Shaping an antibody Fv against a Flavobacteriaceae biotin/lipoyl-binding protein

This site on a biotin/lipoyl-binding protein from Flavobacteriaceae mixes hydrophobic side chains with glutamates, threonine-rich loops and exposed strand backbone. An antibody has to cover the greasy parts while replacing the hydrogen bonds that the polar groups would otherwise make with water.

Target sequence: MEKKGTTSTQTETKLEKGKTQSIFLPTTGNQRGFILTKWYVKPGDIVKSGDVICEIENKKITMEFETFYSGKIVNTCRLNQKLTNGTEIVKIVGI

Starting Fv: VH: EVQLVQSGAEVKKPGESLKISCKGSGYDFTDYVIGWVRQMPGEGLEWLGIINPFQSAIKYSPSFQGQVTISVDKSINTAYLHWSSLKASDTAMYFCARGPLGKVLGDPGENKVDPWGQGTLVTVSS VL: EIQMTQSPSTLSASVGDRVTITCRASQSDIYNLAWYQQKPGKAPKLLIYKVSNLESGVPSRFSASGSGTEFTLTISGLQPDDFATYYCQQKLTTRWAFGQGTKVEIK

Folding the sequences together gives this model.
């Protein structure tokens, strides 16, 4: 049986009130070299699962990302931030 | 080389539990979402939900919320679909498929839902 | 929520015919629409991605176009291998939407 952190995969992803969740994006293969180019949200904004939160791009493509998590935006990385695996792009707190 | 291989067909009785699997190979498993699709006998394709295996984050179709559970074990590049108590109406073919992590605006080849698993036939009858 | 409506639901045709299948989306999305072919007992096979791009290995008799909320798949010179069910699909990262399908049958 695989253990999960505080985020559950048994039902739709739900963030407990007051708990924070960092969002990371894998940036390997054809997704290498991405930078964050646009925010659709800012700290303090309330988001629902499925909302588009940002754009990233590299030499080949521009990609829009939707959040799987609902909550309040706490922190965002800077525009033009180079993204690698492990780069926190945004932090969301459960409400 | 990129492929999704699903677990074999199942014949079950109402009330039994079931977990079917979808194993990805030939690519970086956490770079893509996995979606589950149901096809009831003689019917069309119905999206059940998707999982982002990098974050273990899930979105269910509203029609299927609470009816099935989606999960992932990324140590073995495998996604799961799980019923705690099967019903006869769960009889269907179930597919997994790989999709992109985001909406791609500049490279047509990155907006594919591909590959698909071969399907798992689940038959639930008395 | 995105809804996809295909027409017709069933189409009877002969080898050599030109057939056209229409998909209407509840929202405009001219860059995400895909078309699939499915034969009984098999997984859907990708034919067209991002509205009009032909997947590698798919015969050139298949083509697709569309904009706004209306999209079409065309088979020019129908072959025996083309009798199947066809689906349109829009996708987003956190949700997918399929048309109800169009069955192409021998007349």
């Amino acid at each position: 049986m695989e253990k999960k952190g505080t985020t559950s995969t048994q039902t739709e992803t739900k963030l407990e009130k007051g708990k924070t969740q960092s969002i990371f994006l894998p940036t390997t293969g054809n997704q290498r070299g991405f930078i964050l180019t646009k925010w659709y949200v800012k700290p303090g904004d309330i988001v629902k699962s499925g909302d588009v939160i940002c754009e990233i791009e590299n030499k080949k493509i521009t990609m829009e990302f939707e959040t799987f998590y609902s909550g309040k935006i706490v922190n965002t990385c800077r525009l033009n931030q180079k993204l690698t695996n492990g780069t926190e792009i945004v932090k969301i707190v459960g409400i | 080389e990129v492929q999704l291989v699903q677990s074999g067909a199942e014949v079950k009785k109402p009330g039994e539990s079931l977990k079917i699997s979808c194993k990805g190979s030939g690519y970086d498993f956490t770079d893509y979402v996995i979606g589950w699709v149901r096809q009831m006998p003689g019917e069309g394709l119905e999206w059940l939900g998707i999982i982002n295996p990098f974050q273990s984050a899930i979105k269910y179709s509203p029609s299927f919320q609470g009816q099935v559970t989606i999960s992932v074990d990324k140590s073995i590049n495998t996604a799961y679909l799980h019923w705690s108590s099967l019903k006869a109406s769960d009889t269907a073919m179930y597919f997994c498929a790989r999709g992109p992590l985001g909406k791609v605006l500049g490279d047509p080849g990155e907006n594919k839902v591909d590959p698909w698993g071969q399907g798992t036939l689940v038959t639930v009858s008395s | 929520e995105i809804q996809m409506t295909q027409s017709p639901s069933t189409l009877s045709a002969s080898v050599g015919d030109r057939v056209t299948i229409t998909c209407r989306a509840s929202q405009s999305d001219i860059y995400n629409l895909a078309w699939y072919q499915q034969k009984p007992g098999k997984a859907p096979k990708l034919l067209i991605y991002k509205v009009s791009n032909l997947e590698s290995g798919v015969p050139s008799r298949f083509s697709a176009s569309g904009s706004g909320t209306e999209f079409t798949l065309t088979i020019s010179g129908l072959q025996p291998d083309d009798f199947a069910t066809y689906y349109c699909q829009q996708k987003l990262t956190t949700r997918w939407a399929f048309g109800q399908g169009t069955k192409v049958e021998i007349k």

Every structure here, and every verdict on whether binding rises, falls or holds, is computed rather than measured. Antibody residues carry HC or LC for heavy or light chain, and unprefixed residues are the target's. Numbering is sequential along each chain.

The first candidate pairs HC p.Asp107Leu with LC p.Thr93Ser. The aspartate, in CDR-H3, rests on Ile61, while the threonine, in CDR-L3, grazes Glu66 and Phe68. The swaps loosen the predicted grip, so the starting design stays. The serine hydrogen-bonds to Glu64, but the leucine finds no steady partner. The antibody also shifts and loses the salt bridge from HC Lys59 to Glu12, which may contribute.

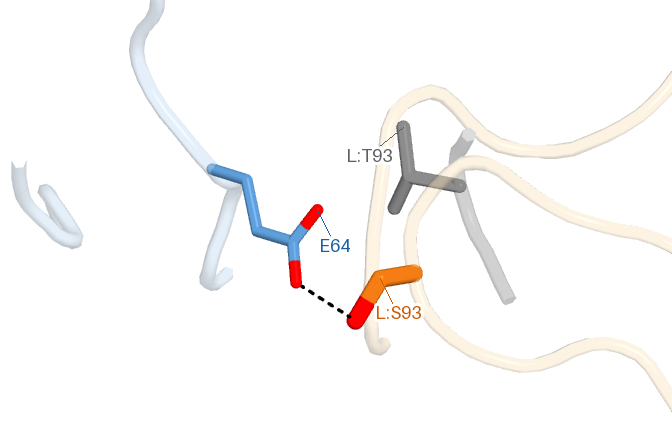
LC p.Thr93Ser near target Glu64, with the old binder laid onto the new pose, the old side chain gray, the new orange and the target blue. Throughout, dashed lines are the polar contacts of just the one model drawn; the text goes by what most predictions agree on, which may be fewer bonds.

Next is HC p.Lys59Arg in CDR-H2, where the lysine touches Phe68 and forms that bridge to Glu12. Predicted binding comes out level with the starting design, which is kept. In a shifted pose, arginine hydrogen-bonds to the Gly50 backbone and HC Tyr60 leaves Thr11 and Glu12. It looks like an even trade.

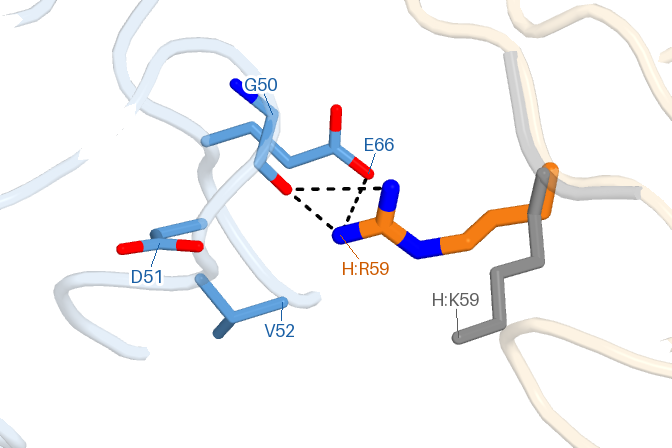
HC p.Lys59Arg near target Gly50, Asp51, Val52 and Glu66, with the old binder laid onto the new pose.

HC p.Gln55Lys comes with HC p.Val104Tyr. The CDR-H2 glutamine hydrogen-bonds to the backbone of Ser22 and Phe24, and the CDR-H3 valine sits against Ile61. Modelled association is strongly disfavored relative to the start. The variant cannot be placed reliably on the target, so lost backbone bonds or crowding by tyrosine are only guesses at the cause.

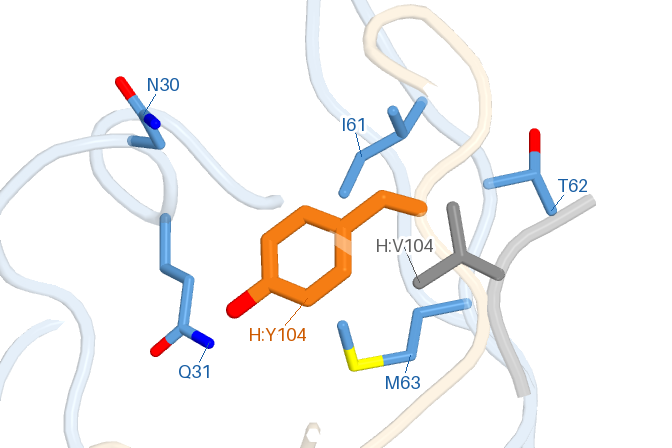
HC p.Val104Tyr near target Asn30, Gln31, Ile61 and Met63, with the variant laid onto the earlier pose.

HC p.Gly106Asp replaces a CDR-H3 glycine that only brushes Lys60. The predicted grip tightens, making this the best design so far. Aspartate lies against Ile61 and Thr62 and hydrogen-bonds to both the backbone and side chain of Thr62. It probably helps fasten the loop to this strand, using a side chain that glycine lacks.

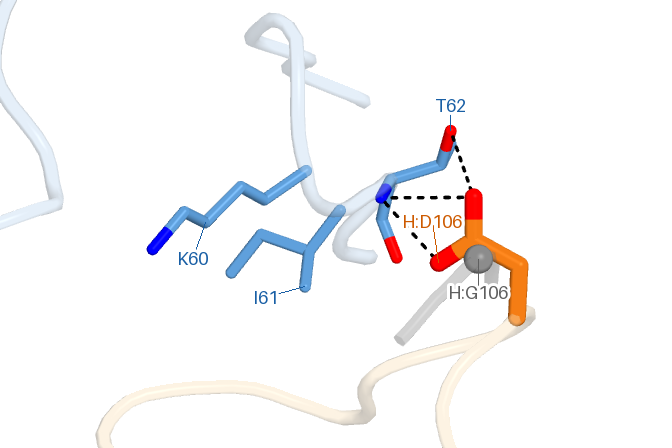
HC p.Gly106Asp beside target Lys60, Ile61 and Thr62.

On that background come HC p.Ile58Thr and HC p.Leu101Met. The CDR-H2 isoleucine bonds to Thr13 through its backbone, and the CDR-H3 leucine touches Pro26. The computed result is parity with the best design so far, and the pair is set aside. Threonine keeps the backbone bond, while methionine reaches Phe65 as well as Pro26, apparently adding little.

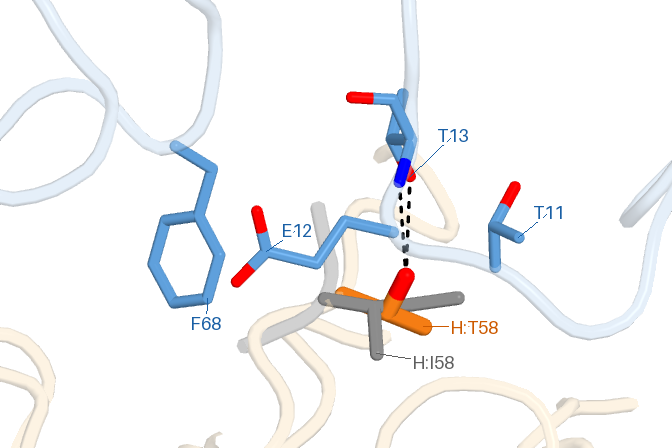
HC p.Ile58Thr near target Thr11, Glu12, Thr13 and Phe68, with the old binder laid onto the new pose.

LC p.Thr94Val changes a CDR-L3 residue lying against Gly50 and Phe68. Predicted association is on par with the best design so far, so threonine stays. The pose moves, but valine keeps both neighbors and its backbone bonds to Glu66. Its similar branched shape probably lets it stand in.

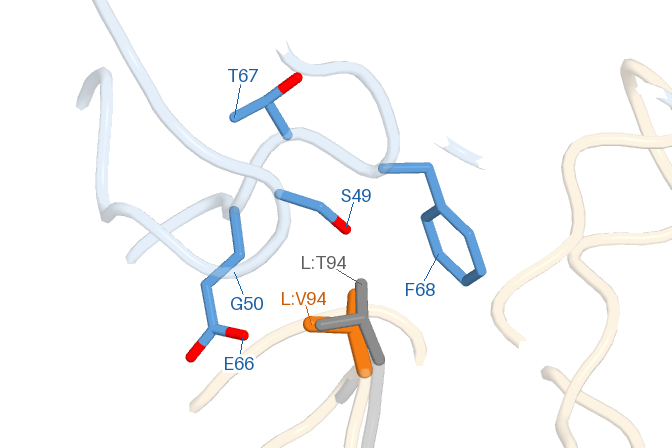
LC p.Thr94Val near target Gly50, Glu66 and Phe68.

Another candidate combines HC p.Ile58Thr, p.Lys59Arg, p.Leu101Met and p.Pro108Ser. Beforehand, the isoleucine backbone bonds to Thr13, the lysine contacts Thr11, Glu12, Ser49 and Phe68, the leucine touches Pro26, and the CDR-H3 proline has no lasting contact. The modelled grip tightens, and all four swaps are carried forward.

Threonine now adds a side-chain bond to Thr13, methionine stays on Pro26, and arginine and serine only skim the target. The pose shifts, bringing HC Asp31 against Thr27 and Thr28. That repositioning may explain the gain. The first three swaps look neutral in earlier candidates, but the serine is never tested alone, so credit belongs to the set.

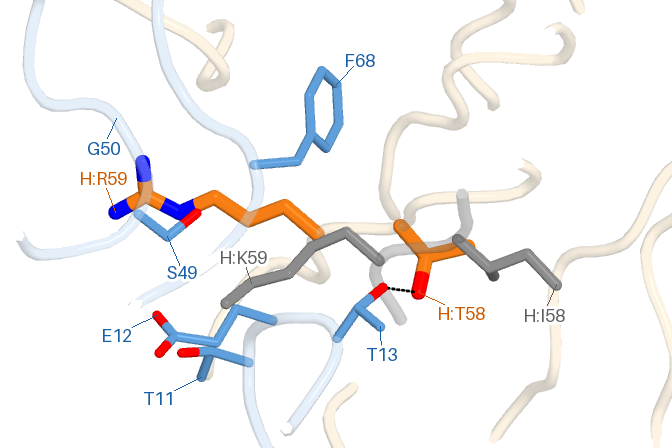
HC p.Lys59Arg and p.Ile58Thr near target Thr11, Glu12, Thr13, Ser49 and Phe68.

LC p.Leu92Thr alters a CDR-L3 leucine with no stable target contact. Computed binding matches the best design so far, which is retained. Threonine gains a hydrogen bond to Glu66, perhaps worth no more than the bonds to water it replaces.

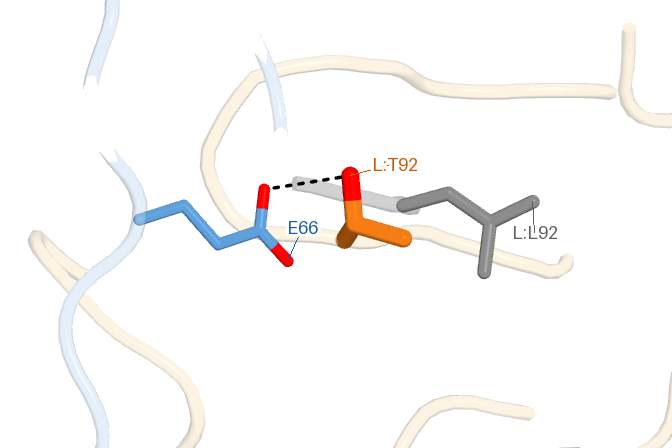
LC p.Leu92Thr beside target Glu66.

HC p.Lys103His replaces a CDR-H3 lysine that lies along Glu64, pairing with its backbone and forming a salt bridge. Association is predicted to be about equal, and lysine stays. Histidine loses the bridge but preserves the packing and backbone bond, suggesting that the charge is dispensable here.

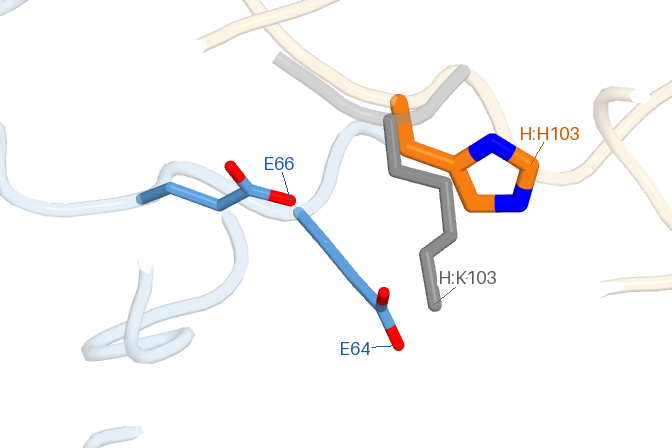
HC p.Lys103His near target Glu64 and Glu66.

HC p.Asp31Thr is tried with HC p.Gly102Arg. The CDR-H1 aspartate hydrogen-bonds with Thr27, Thr28 and Asn30 and forms a salt bridge to Arg32, while the CDR-H3 glycine lightly touches Met63 and Glu64. The predicted grip loosens sharply, and no trustworthy complex emerges. Disrupting the aspartate's network or forcing arginine into a glycine's space could each be responsible.

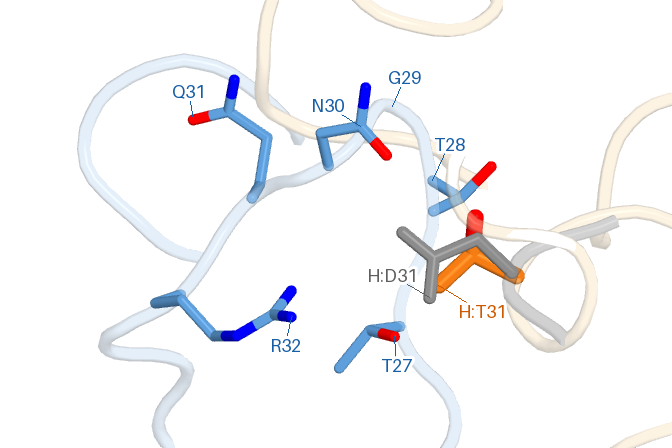
HC p.Asp31Thr near target Thr27 through Arg32, with the variant laid onto the earlier pose.

Now take HC p.Leu105Pro with HC p.Asp106His. The CDR-H3 leucine pairs backbone to backbone with Thr62 and leans on Thr62 and Glu64, while the aspartate touches Ile61 and bonds to the Thr62 backbone. The computed result is a large loss against the best design so far. Proline hardly reaches Thr62, and histidine holds no steady contact. Proline lacks a backbone NH, so broken strand pairing is a likely cause, alongside loss of the aspartate's bond.

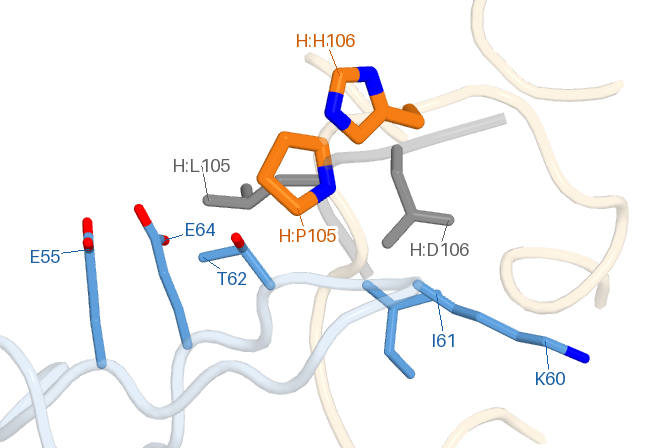
HC p.Leu105Pro and p.Asp106His near target Ile61, Thr62 and Glu64.

HC p.Arg59Lys accompanies HC p.Leu105Lys. The arginine only skims the surface around Glu12 and Phe68, and the leucine lies on Thr62 and Glu64. Modelled association is disfavored relative to the best design so far. Yet HC Lys59 bridges to Glu12, and HC Lys105 bridges to Glu55 and Glu64 while keeping its backbone bond. These contacts do not explain the loss, though stripping water from the charges may cost more than pairing them returns.

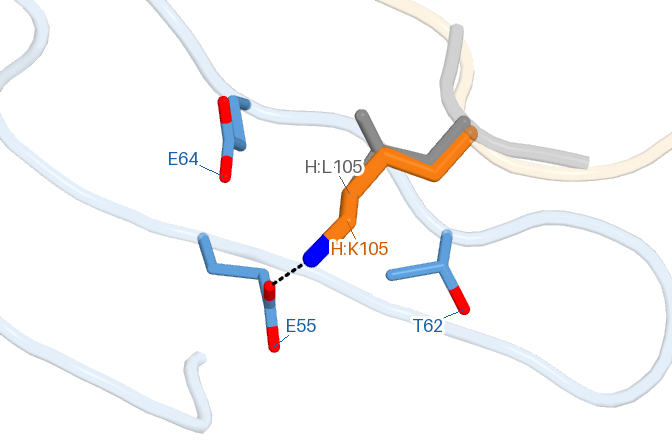
HC p.Leu105Lys near target Glu55, Thr62 and Glu64.

In CDR-H2, HC p.Asn52Asp joins HC p.Arg59Tyr. The asparagine rests on Phe68, which the arginine just brushes. The predicted grip becomes much looser. Aspartate remains against Phe68, and tyrosine spreads over Thr11, Glu12, Ser49 and Phe68, while HC Asp31 loses its hold on Thr27. A carboxylate against an aromatic ring may be costly, or tyrosine may disturb the wider fit.

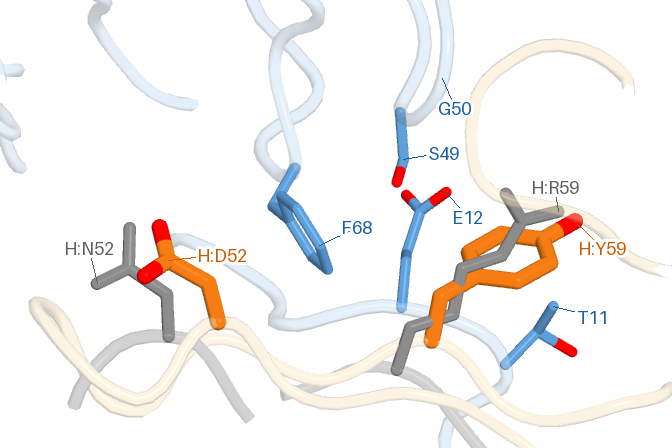
HC p.Arg59Tyr and p.Asn52Asp near target Thr11, Glu12, Ser49 and Phe68.

A broader candidate carries HC p.Ile50Leu, HC p.Asp106Arg, HC p.Glu110Lys and LC p.Thr93Val. The CDR-H2 isoleucine touches Phe68, both CDR-H3 acids touch Ile61, the aspartate also bonds to Thr62, and the threonine meets Glu66. Computed binding falls below the best design so far. Arginine bonds along the backbone from Asn58 to Thr62, and the other replacements keep their partners. Elsewhere, HC Thr58 loses its side-chain bond to Thr13. The contacts offer no clear cause, but turning acids into bases near target Lys59 and Lys60 may bring repulsion.

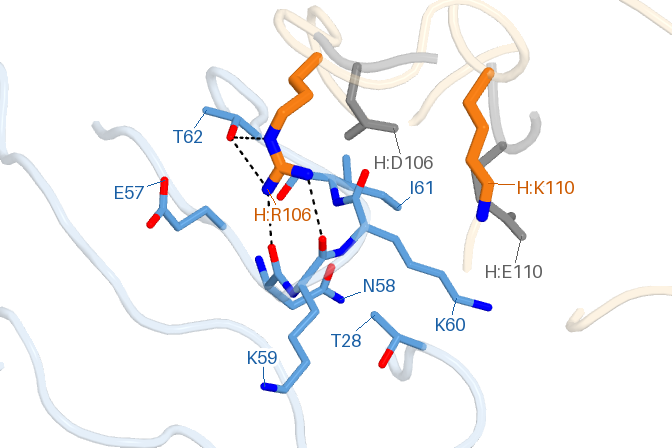
HC p.Asp106Arg and p.Glu110Lys near target Thr28 and Glu57 through Thr62.

HC p.Val104Ile is paired with HC p.Glu110Leu. At this stage the valine touches Met63 and the glutamate touches Ile61. Predicted association is favored over the best design so far, and both swaps are kept. Isoleucine spans Ile61 and Met63, while leucine contacts Gly29, Gln31 and Ile61. Together they plausibly give this hydrophobic patch a better nonpolar cover, though their shares cannot be separated.

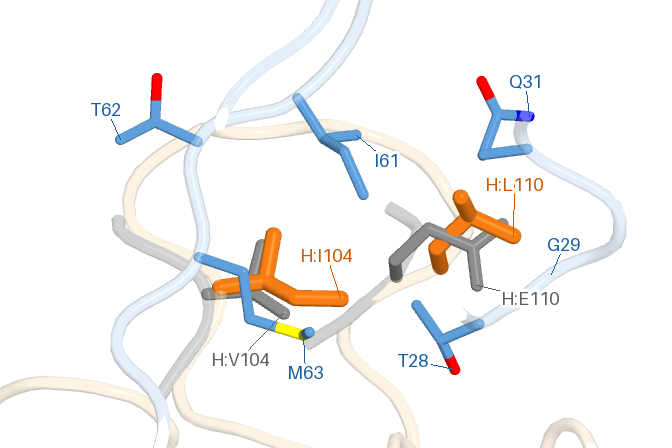
HC p.Val104Ile and p.Glu110Leu near target Gly29, Gln31, Ile61 and Met63.

That design then receives HC p.Tyr32Arg, HC p.Asn52Thr, HC p.Leu105Gln and LC p.Thr94Ser. The CDR-H1 tyrosine rests on Gly29, the asparagine on Phe68, and the leucine on Thr62 and Glu64, while the LC threonine bonds to Glu66. The modelled grip weakens greatly. Arginine finds no stable partner, and its neighbor HC Asp31 loses bonds to Thr28 and Asn30. The other positions stay engaged, with glutamine hydrogen-bonding to Glu64. A disturbed CDR-H1 and the loss of leucine's nonpolar surface are both plausible causes.

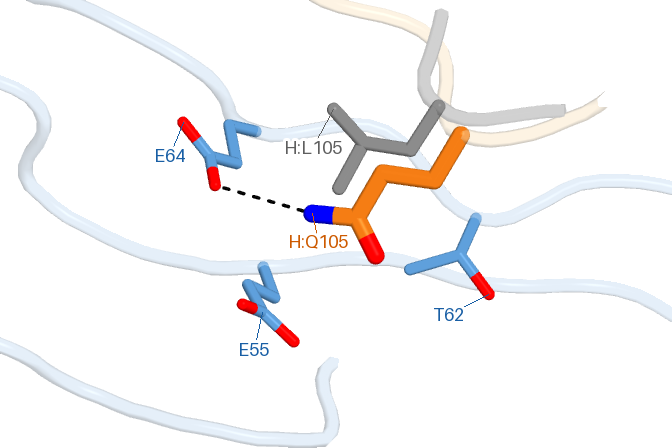
HC p.Leu105Gln near target Glu55, Thr62 and Glu64.

HC p.Ile50Val shortens a side chain that sits against Phe68. The predicted outcome is parity with the best design so far, and isoleucine stays. Valine still reaches the ring, so the extra carbon seems to matter little.

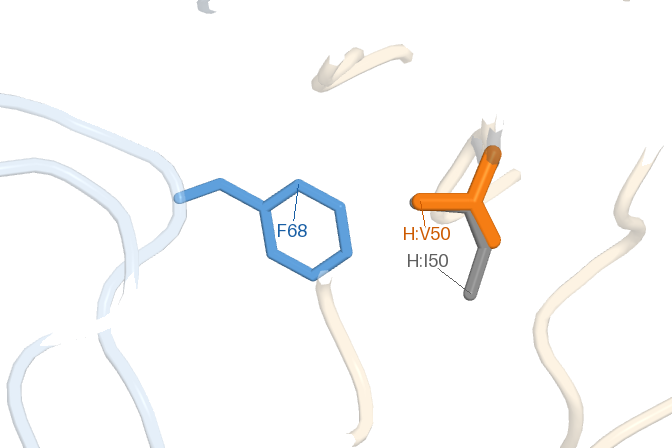
HC p.Ile50Val beside target Phe68.

The overall best design carries HC p.Ile58Thr, p.Lys59Arg, p.Leu101Met, p.Val104Ile, p.Gly106Asp, p.Pro108Ser and p.Glu110Leu, with the LC unchanged. It is predicted to bind far better than the start, and its interface is modelled with confidence.

Its sequence: VH: EVQLVQSGAEVKKPGESLKISCKGSGYDFTDYVIGWVRQMPGEGLEWLGIINPFQSATRYSPSFQGQVTISVDKSINTAYLHWSSLKASDTAMYFCARGPMGKILDDSGLNKVDPWGQGTLVTVSS VL: EIQMTQSPSTLSASVGDRVTITCRASQSDIYNLAWYQQKPGKAPKLLIYKVSNLESGVPSRFSASGSGTEFTLTISGLQPDDFATYYCQQKLTTRWAFGQGTKVEIK

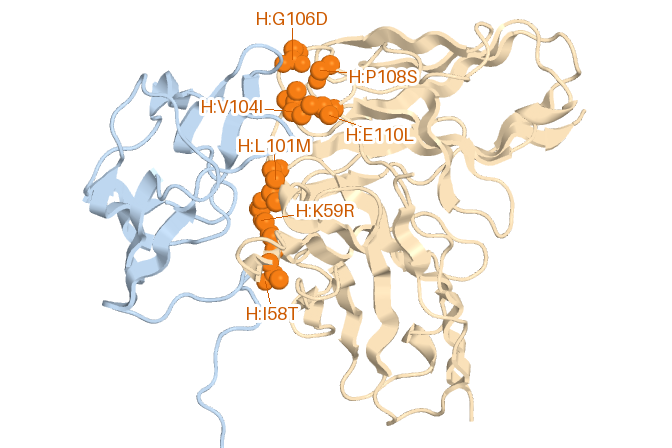
The whole final complex, with the target pale blue, the binder pale orange and the side chains that differ from the start as orange spheres.

For this target, the predictions favor a CDR-H3 that pairs with the exposed strand, the backbones of HC Lys103 and HC Leu105 meeting Glu64 and Thr62. Around that pairing they favor aspartate at HC 106 to bond with Thr62, the only gain traced to a single swap, and aliphatic side chains at HC 104 and HC 110 over the Ile61 patch. Leucine is the safest choice at HC 105, since every candidate replacing it fares worse, although each also carries other swaps.

Elsewhere, the favored models keep HC Asp31 and HC Tyr32 on the loop from Thr27 to Asn30, the HC Gln55 amide on the Ser22 and Phe24 backbone, and the HC Thr58 hydroxyl on Thr13. HC Phe54 covers Phe24, and the uncharged HC Ile50, HC Asn52 and HC Ala57 surround Phe68, while CDR-L3 bonds to Glu66. Valine is tolerated at HC 50 or LC 94, as is histidine at HC 103.

On the less certain evidence of combined swaps, the predictions argue against proline in the paired strand, added positive charge near target Lys60, a carboxylate against Phe68, and bulky replacements at HC 102 or HC 104. They favor intact backbone pairing and well-fitted nonpolar cover over simply adding salt bridges or hydrogen bonds.